The target is a bacterial DUF3006 domain-containing protein: MTTRATLDRIEDDIAVLVVEGRELTRPLSDLPAGIREGDVLDLDTLEVDPEATEALREEVRRAREKATRGKKPPPAGSFDL

The starting binder is a nanobody: QVQLVESGGGLVQPGGSLRLSCAASGFDFSKYFMTWVRQAPGKGPEWIADIGSGLKSIRDDSTKGRFTISRDNAKNTLYLQMTSLKPEDTALYYCTADKNFLHGIGDGADYRGPGTQVTVSS

Here is the predicted structure of the unmutated complex.
Amino acid sequence: MTTRATLDRIEDDIAVLVVEGRELTRPLSDLPAGIREGDVLDLDTLEVDPEATEALREEVRRAREKATRGKKPPPAGSFDL
Amino acid sequence: QVQLVESGGGLVQPGGSLRLSCAASGFDFSKYFMTWVRQAPGKGPEWIADIGSGLKSIRDDSTKGRFTISRDNAKNTLYLQMTSLKPEDTALYYCTADKNFLHGIGDGADYRGPGTQVTVSS
């Protein structure tokens, strides 16, 4: 089974990865230098998959654009989204 | 209270440059994934560029080399350097902050500013 993970967030020195909807953690130092949120990597090789990364980023971009469509930006000091 | 406040917009001629700033307060800016989004009148929002929490600058963005996103976590500030501006870049530009990269699927951003207007016209 292909084991790909998405870097969801970085908490201090811990990378929080998501695999098939489940969270797992790895020390950030175990991952490739320059890794960033939204990178998709192969858990067996710990290498970033550039094509899967771009596909995920496009999916997230579209979803976020759809979610904000029709909403006006809040005034300064307001975050009622 | 949480604030994101953009600045640096204005009227500029085609071919010009602007640097937008997004000043953050009320949350731990250094832990957040940041984006720039723009929205032209009558158009949907367009995600321009993003930068991870651990990075200071990204220059290989596919915006055809015209825009560079950067951040200064010591100043709690996000930047967008815009060059070679064109009339189609006219829009309201605003920043967003998200703690989780995957959170934006379906819900939009955790935090979002009111935006700064960029107008590119002769």
């Amino acid at each position: 089974m292909t084991t790909r993970a998405t870097l969801d967030r970085i908490e201090d020195d811990i990378a929080v990865l998501v695999v098939e909807g489940r969270e797992l953690t790895r020390p950030l130092s175990d991952l490739p230098a320059g890794i960033r949120e939204g990178d998709v990597l192969d858990l067996d090789t710990l290498e970033v998959d550039p094509e899967a990364t771009e596909a995920l980023r496009e999916e997230v971009r579209r979803a976020r654009e759809k979610a904000t469509r029709g909403k006006k930006p809040p005034p300064a000091g307001s975050f009622d989204l | 209270q949480v604030q994101l406040v953009e600045s640096g917009g204005g009227l500029v001629q085609p071919g010009g440059s602007l640097r937008l700033s997004c000043a953050a307060s009320g949350f731990d800016f250094s832990k957040y994934f940041m984006t720039w989004v723009r929205q032209a009148p009558g158009k949907g929002p367009e995600w321009i560029a993003d930068i991870g929490s651990g990075l200071k600058s990204i220059r290989d963005d596919s915006t055809k080399g015209r825009f560079t996103i950067s951040r200064d976590n010591a100043k709690n500030t996000l930047y967008l350097q815009m060059t070679s501006l064109k009339p189609e870049d006219t829009a309201l530009y605003y920043c967003t902050a998200d703690k989780n990269f995957l959170h934006g699927i379906g819900d939009g951003a955790d935090y979002r500013g009111p935006g700064t207007q960029v107008t590119v016209s002769s």

Numbering runs sequentially along each chain, not by an antibody scheme. The site spans the target's strand around Asp8, its loop around Glu37 and its helix from Leu56 to Thr68. The binder's CDR3 sets Phe101 and Leu102 against strand and helix, CDR2 meets the loop, and the framework lies along the helix and the proline-rich tail beyond it. All structures and binding changes here are computed predictions, not laboratory measurements.

## G104E in CDR3

After G104E, the binder is predicted to bind more loosely than the start, our first baseline. Gly104 just grazes the target's Arg64, and the mutant cannot be placed reliably. Glutamate might seem a natural partner for arginine, but there is probably too little room for it.

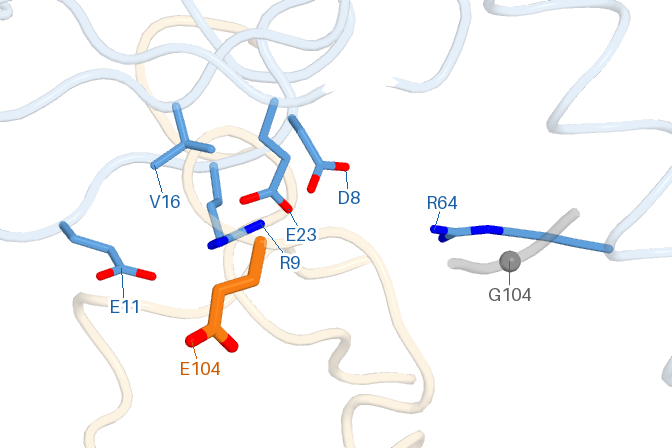
G104E laid onto the earlier pose, with the old residue gray, the new orange and target residues, including Asp8, Arg9 and Arg64, blue. Each close-up shows one of several predicted models, with close polar atoms joined by dashes; only those that persist from model to model count as bonds in the text.

## S53L in CDR2

The S53L mutant is predicted to bind far worse. Ser53 hydrogen-bonds to the target's Glu37 through both backbone and side chain, whereas leucine yields no convincing complex. A branched hydrocarbon presumably suits this polar spot poorly.

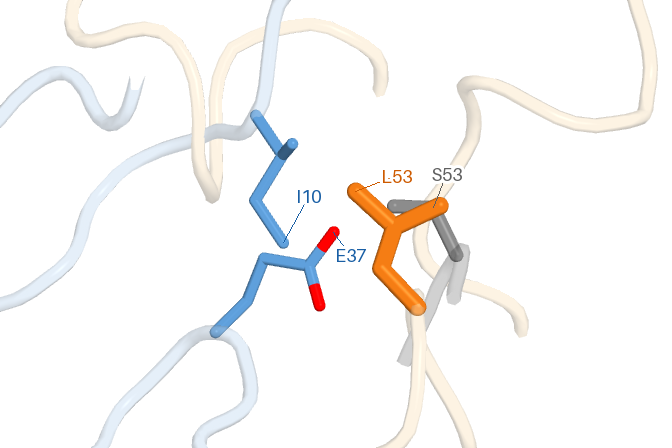
S53L laid onto the earlier pose, beside target Ile10 and Glu37.

## L102T in CDR3

When L102T enters the baseline, predicted binding declines. Leu102 nestles against the target's Thr6, Asp8, Val18 and Leu56; with threonine, the binding mode becomes uncertain. The shorter, more polar side chain probably cannot fill this patch between strands and helix.

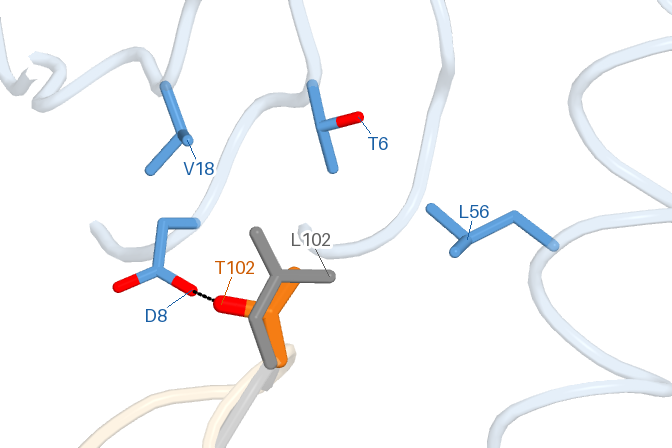
L102T with target Thr6, Asp8, Val18 and Leu56.

## K56P in CDR2

After K56P, the binder is expected to bind tighter, and this becomes the baseline. Lys56 has no lasting contact and proline only brushes the target's Arg36, but its neighbours adjust. Ser53 trades a hydrogen bond to target Glu37 for packing against Ile10, Gly54 gains a backbone hydrogen bond to Glu37, and Leu55 meets target Gly34. Proline restricts the backbone, so it may hold the loop in a better-fitting shape.

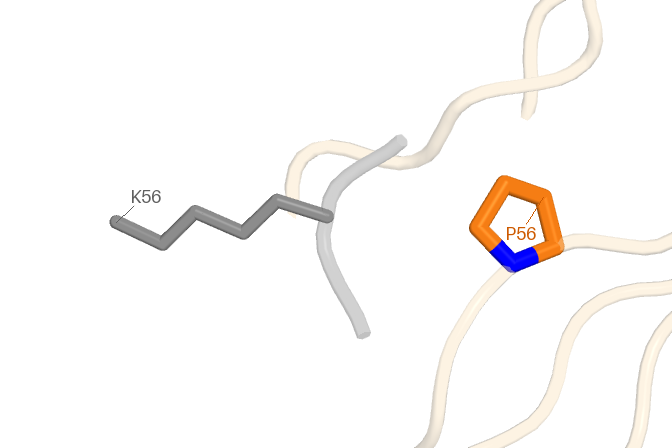
K56P, with the old binder laid onto the new pose.

## G52H in CDR2

Here's the deal with G52H: modelled binding is far worse. Gly52 lies lightly against the target's Glu37, and the histidine mutant finds no dependable placement. An imidazole ring likely crowds the approach of CDR2.

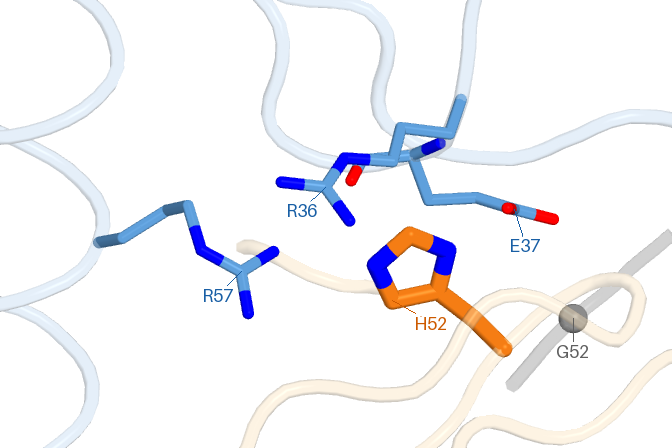
G52H with target Arg36, Glu37 and Arg57.

## Y111F in CDR3

When Y111F is introduced, predicted binding holds steady, so tyrosine stays. Tyr111 has no consistent partner here, while phenylalanine rests against the target's Leu81. That hydrophobic contact at the tip of the tail apparently adds little.

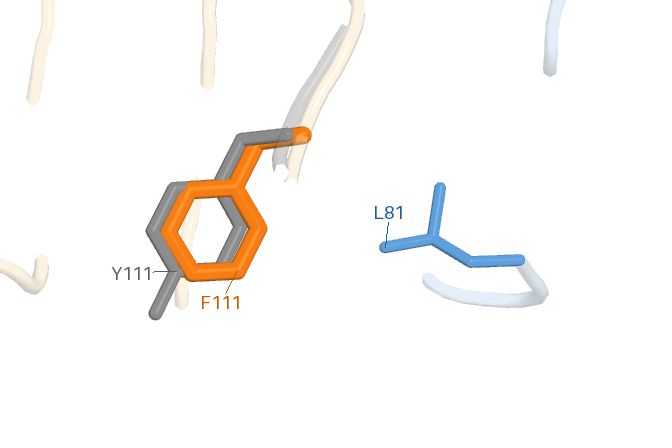
Y111F with target Leu81.

## K99Q in CDR3

After K99Q, the binder is predicted to bind as before, and the swap is not kept. Lysine and glutamine both merely skim the target's Arg9, probably too lightly for removing a like charge to matter.

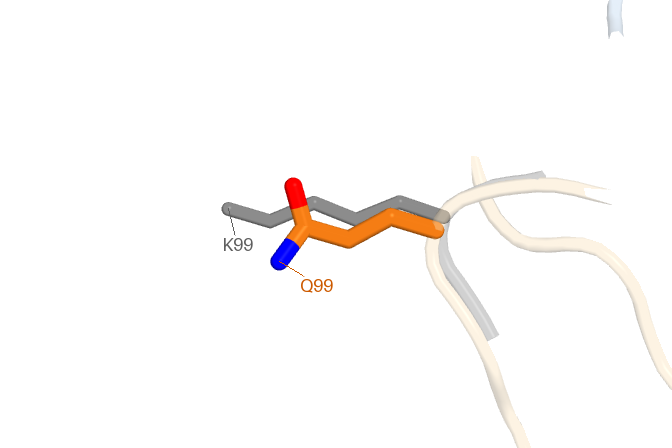
Close-up of K99Q.

## S53N in CDR2

The S53N mutant is predicted to bind better and becomes the baseline. Asparagine keeps serine's packing against target Ile10 and the backbone hydrogen bond to Glu37, and adds a hydrogen bond to the backbone of Ile10. Its amide seems to reach a partner that the shorter hydroxyl misses.

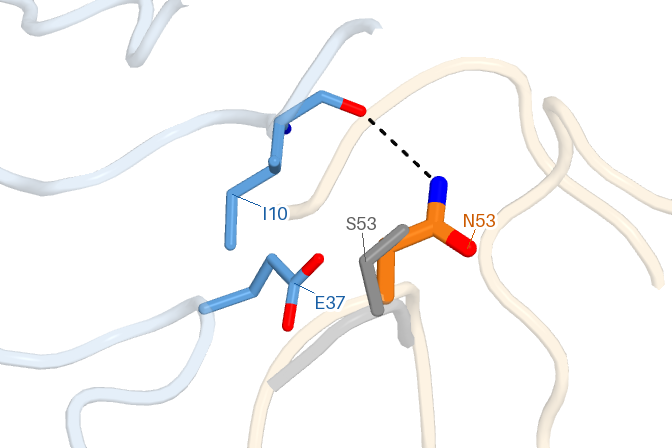
S53N with target Ile10 and Glu37.

## D107G in CDR3

When D107G is introduced, computed binding improves, and the swap is carried forward. Asp107's backbone hydrogen bond to target Lys71 gives way to glancing contacts with Ala63, Arg64 and Ala67. The binder's Ile105 shifts from target Ala63 to Glu59, Leu102 regains target Leu56, and Phe101 loses its backbone bond to Arg64. Glycine may let CDR3 settle more comfortably on the helix, though the contacts alone don't explain the gain.

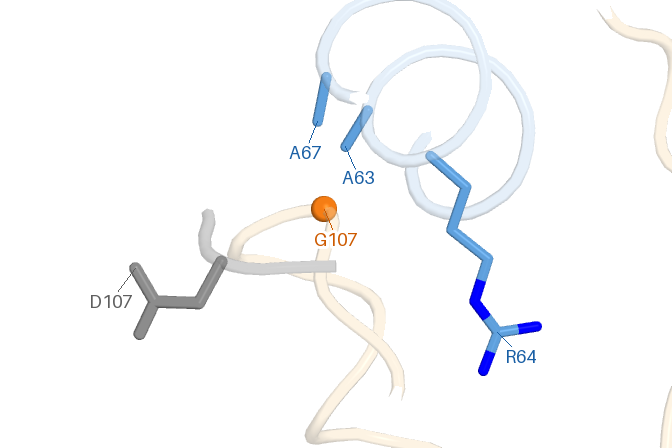
D107G with target Ala63, Arg64 and Ala67, the old binder laid onto the new pose.

## N53G in CDR2

After N53G, the binder is expected to bind more loosely. Glycine retains the backbone bond to target Glu37 but loses both the packing and the hydrogen bond with Ile10. A new hydrogen bond from binder Ser57 to target Arg36 apparently fails to compensate.

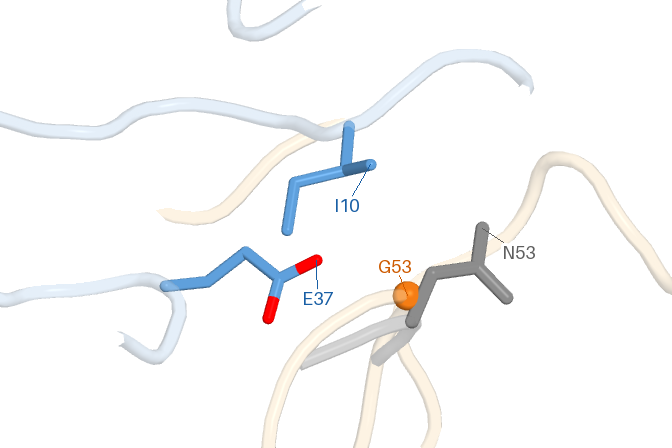
N53G with target Ile10 and Glu37.

## L102S in CDR3

With L102S, the prediction is much weaker binding. Leucine's fit against target Thr6, Asp8, Val18 and Leu56 gives way to a complex too uncertain to interpret. Serine offers even less nonpolar surface than threonine, which supports a need for hydrophobic bulk here.

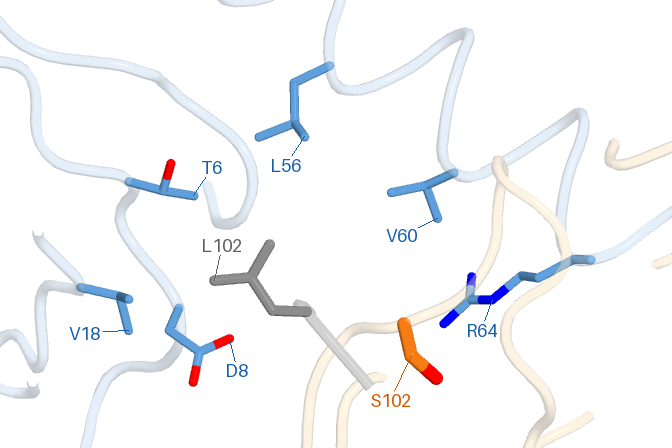
L102S laid onto the earlier pose, with target residues including Thr6, Asp8, Val18 and Leu56.

## H103R in CDR3

When H103R is introduced, predicted binding improves, giving a new baseline. His103 has no stable target contact, while arginine just reaches Asp80 and Leu81 on the tail; meanwhile, binder Pro45 loses its packing against target Glu65. Attraction to the acidic Asp80 is plausible, but such faint contacts are thin evidence.

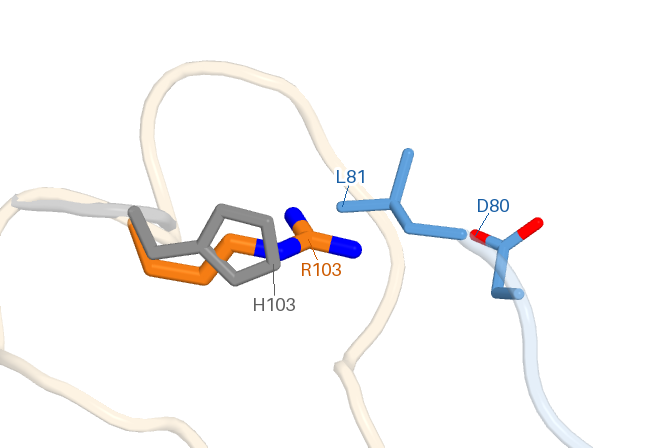
H103R with target Asp80 and Leu81.

## R59Q in CDR2

After R59Q, the binder is predicted to bind far more loosely. Arg59 forms a salt bridge with target Glu65 and lies against Arg61 despite their like charges; glutamine holds neither. The binder also loses Trp47's backbone bond to Glu65, Gly54's to Glu37 and Leu55's packing against Gly34. The salt bridge may therefore steady this whole side of the interface.

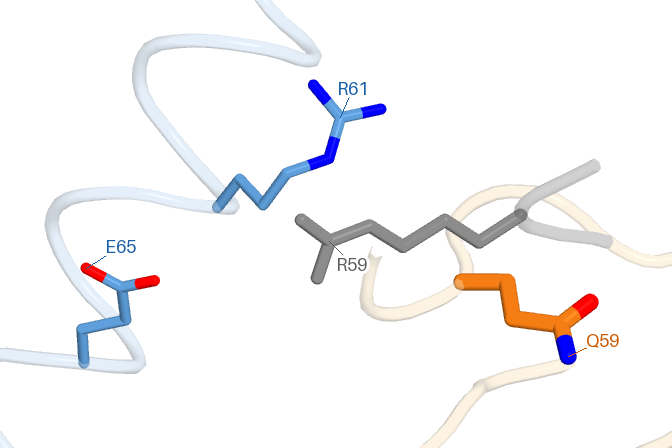
R59Q with target Arg61 and Glu65.

## L55I in CDR2

The L55I mutant is expected to bind about the same, so leucine stays. Both isomers contact target Gly34 and form a main-chain hydrogen bond with Ile35, which needs no particular side chain. Isoleucine's added packing against Arg36 brings no evident benefit.

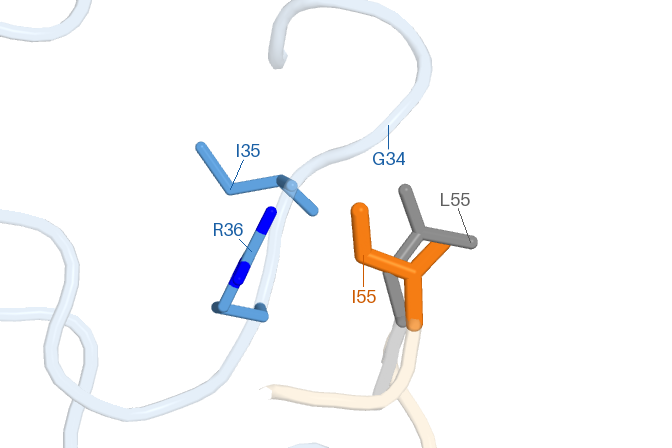
L55I with target Gly34, Ile35 and Arg36.

## G104A in CDR3

When G104A enters the baseline, modelled binding declines sharply. Gly104 now skirts the target's Val60, Ala63 and Arg64, and alanine leaves no trustworthy docking arrangement. Since glutamate also loses, this position probably needs either glycine's tiny size or its unusual backbone angles.

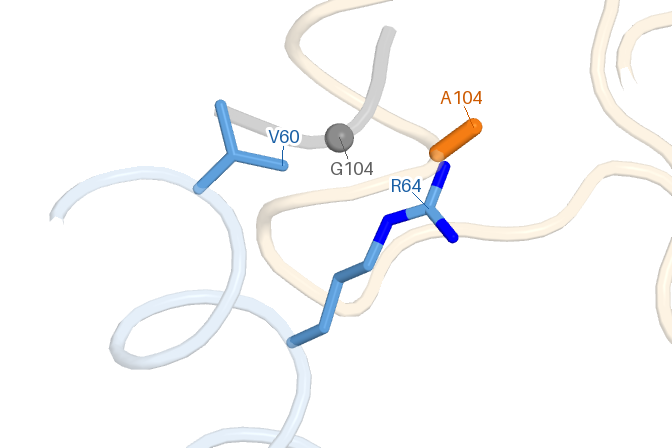
G104A laid onto the earlier pose, beside target Val60 and Arg64.

## N53P in CDR2

After N53P, the binder is expected to bind much more loosely. Asn53 hydrogen-bonds to target Ile10 and Glu37, whereas the mutant has no well-defined position on the target. Proline lacks both the side-chain amide and a backbone NH, and may also distort the loop.

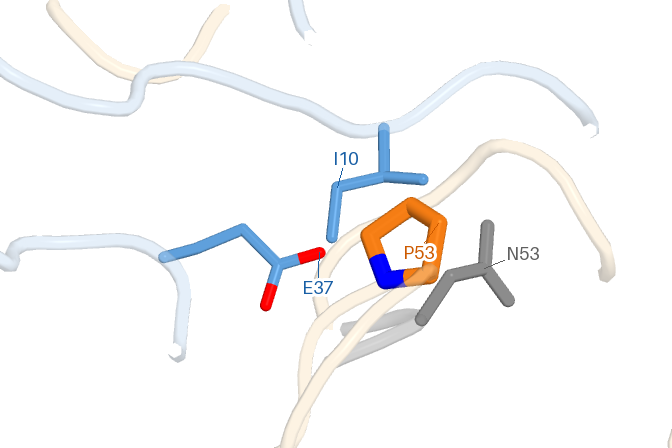
N53P laid onto the earlier pose, beside target Ile10 and Glu37.

## Y111R in CDR3

Here's the deal with Y111R: predicted binding is about the same, and the baseline stands. Tyr111 by now leans on the target's Phe79; arginine keeps that contact and adds Leu81. Its long aliphatic stem may stand in for the ring.

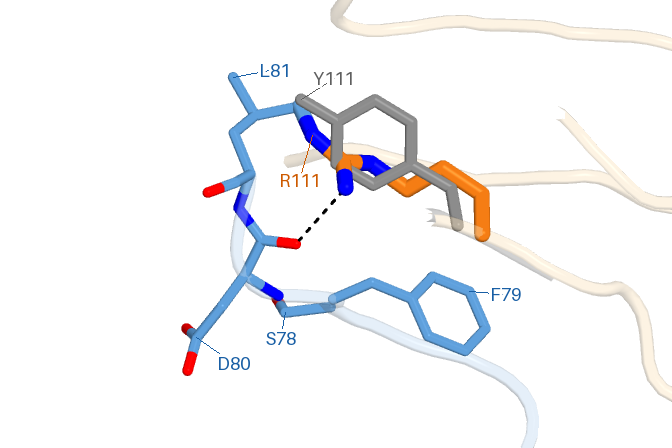
Y111R with target Ser78, Phe79, Asp80 and Leu81.

## Y111L in CDR3

When Y111L is introduced, computed binding holds steady, and tyrosine again stays. Leucine gives up target Phe79 and only grazes Leu81. With aromatic, charged and aliphatic residues faring alike, packing from this position seems dispensable.

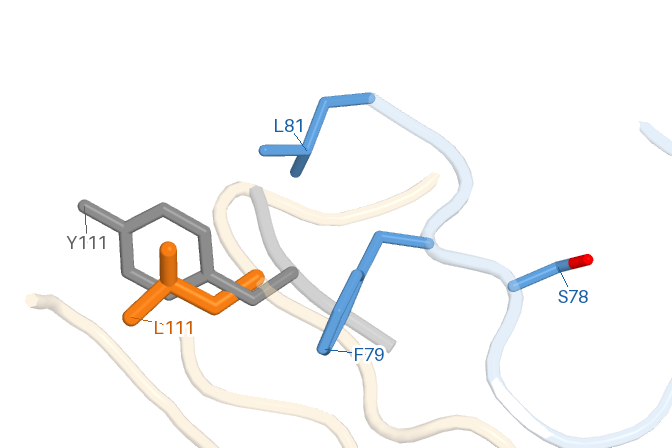
Y111L with target Ser78, Phe79 and Leu81.

## What the target wants

The best design carries K56P/S53N/D107G/H103R and is predicted to bind far better than the start, with a confidently modelled interface: QVQLVESGGGLVQPGGSLRLSCAASGFDFSKYFMTWVRQAPGKGPEWIADIGNGLPSIRDDSTKGRFTISRDNAKNTLYLQMTSLKPEDTALYYCTADKNFLRGIGGGADYRGPGTQVTVSS

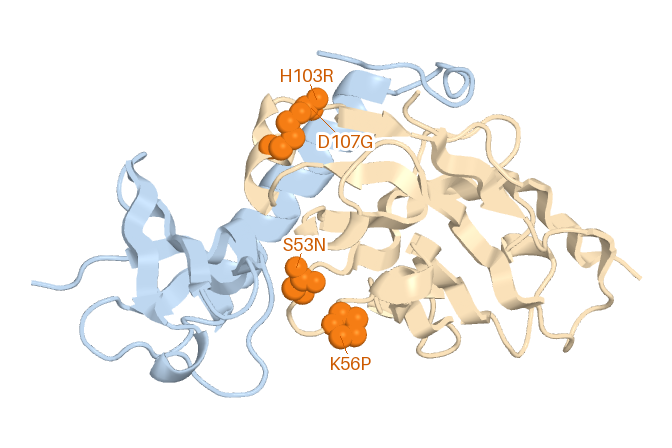
The final complex, target pale blue and binder pale orange, with side chains that differ from the start as orange spheres.

The predictions favor a hydrophobic CDR3 anchor between the target's strands and helix, with leucine at binder position 102. Beside it, they prefer glycine at 104 and 107 and arginine at 103. In CDR2 they favor glycine at 52, asparagine at 53 to reach the target's Ile10 backbone, proline at 56, and arginine at 59 to pair with target Glu65.

The binder's Phe101 and Trp47 supply further modelled packing, and its Asp50 and Asp98 form salt bridges with target Arg57 and Arg64 respectively, though no swap tests them. Binder positions 55, 99 and 111 tolerate the swaps tried without benefiting. The predictions argue against adding side chains at 52 or 104, putting small polar residues at 102, using leucine, glycine or proline at 53, and giving up the salt bridge at 59.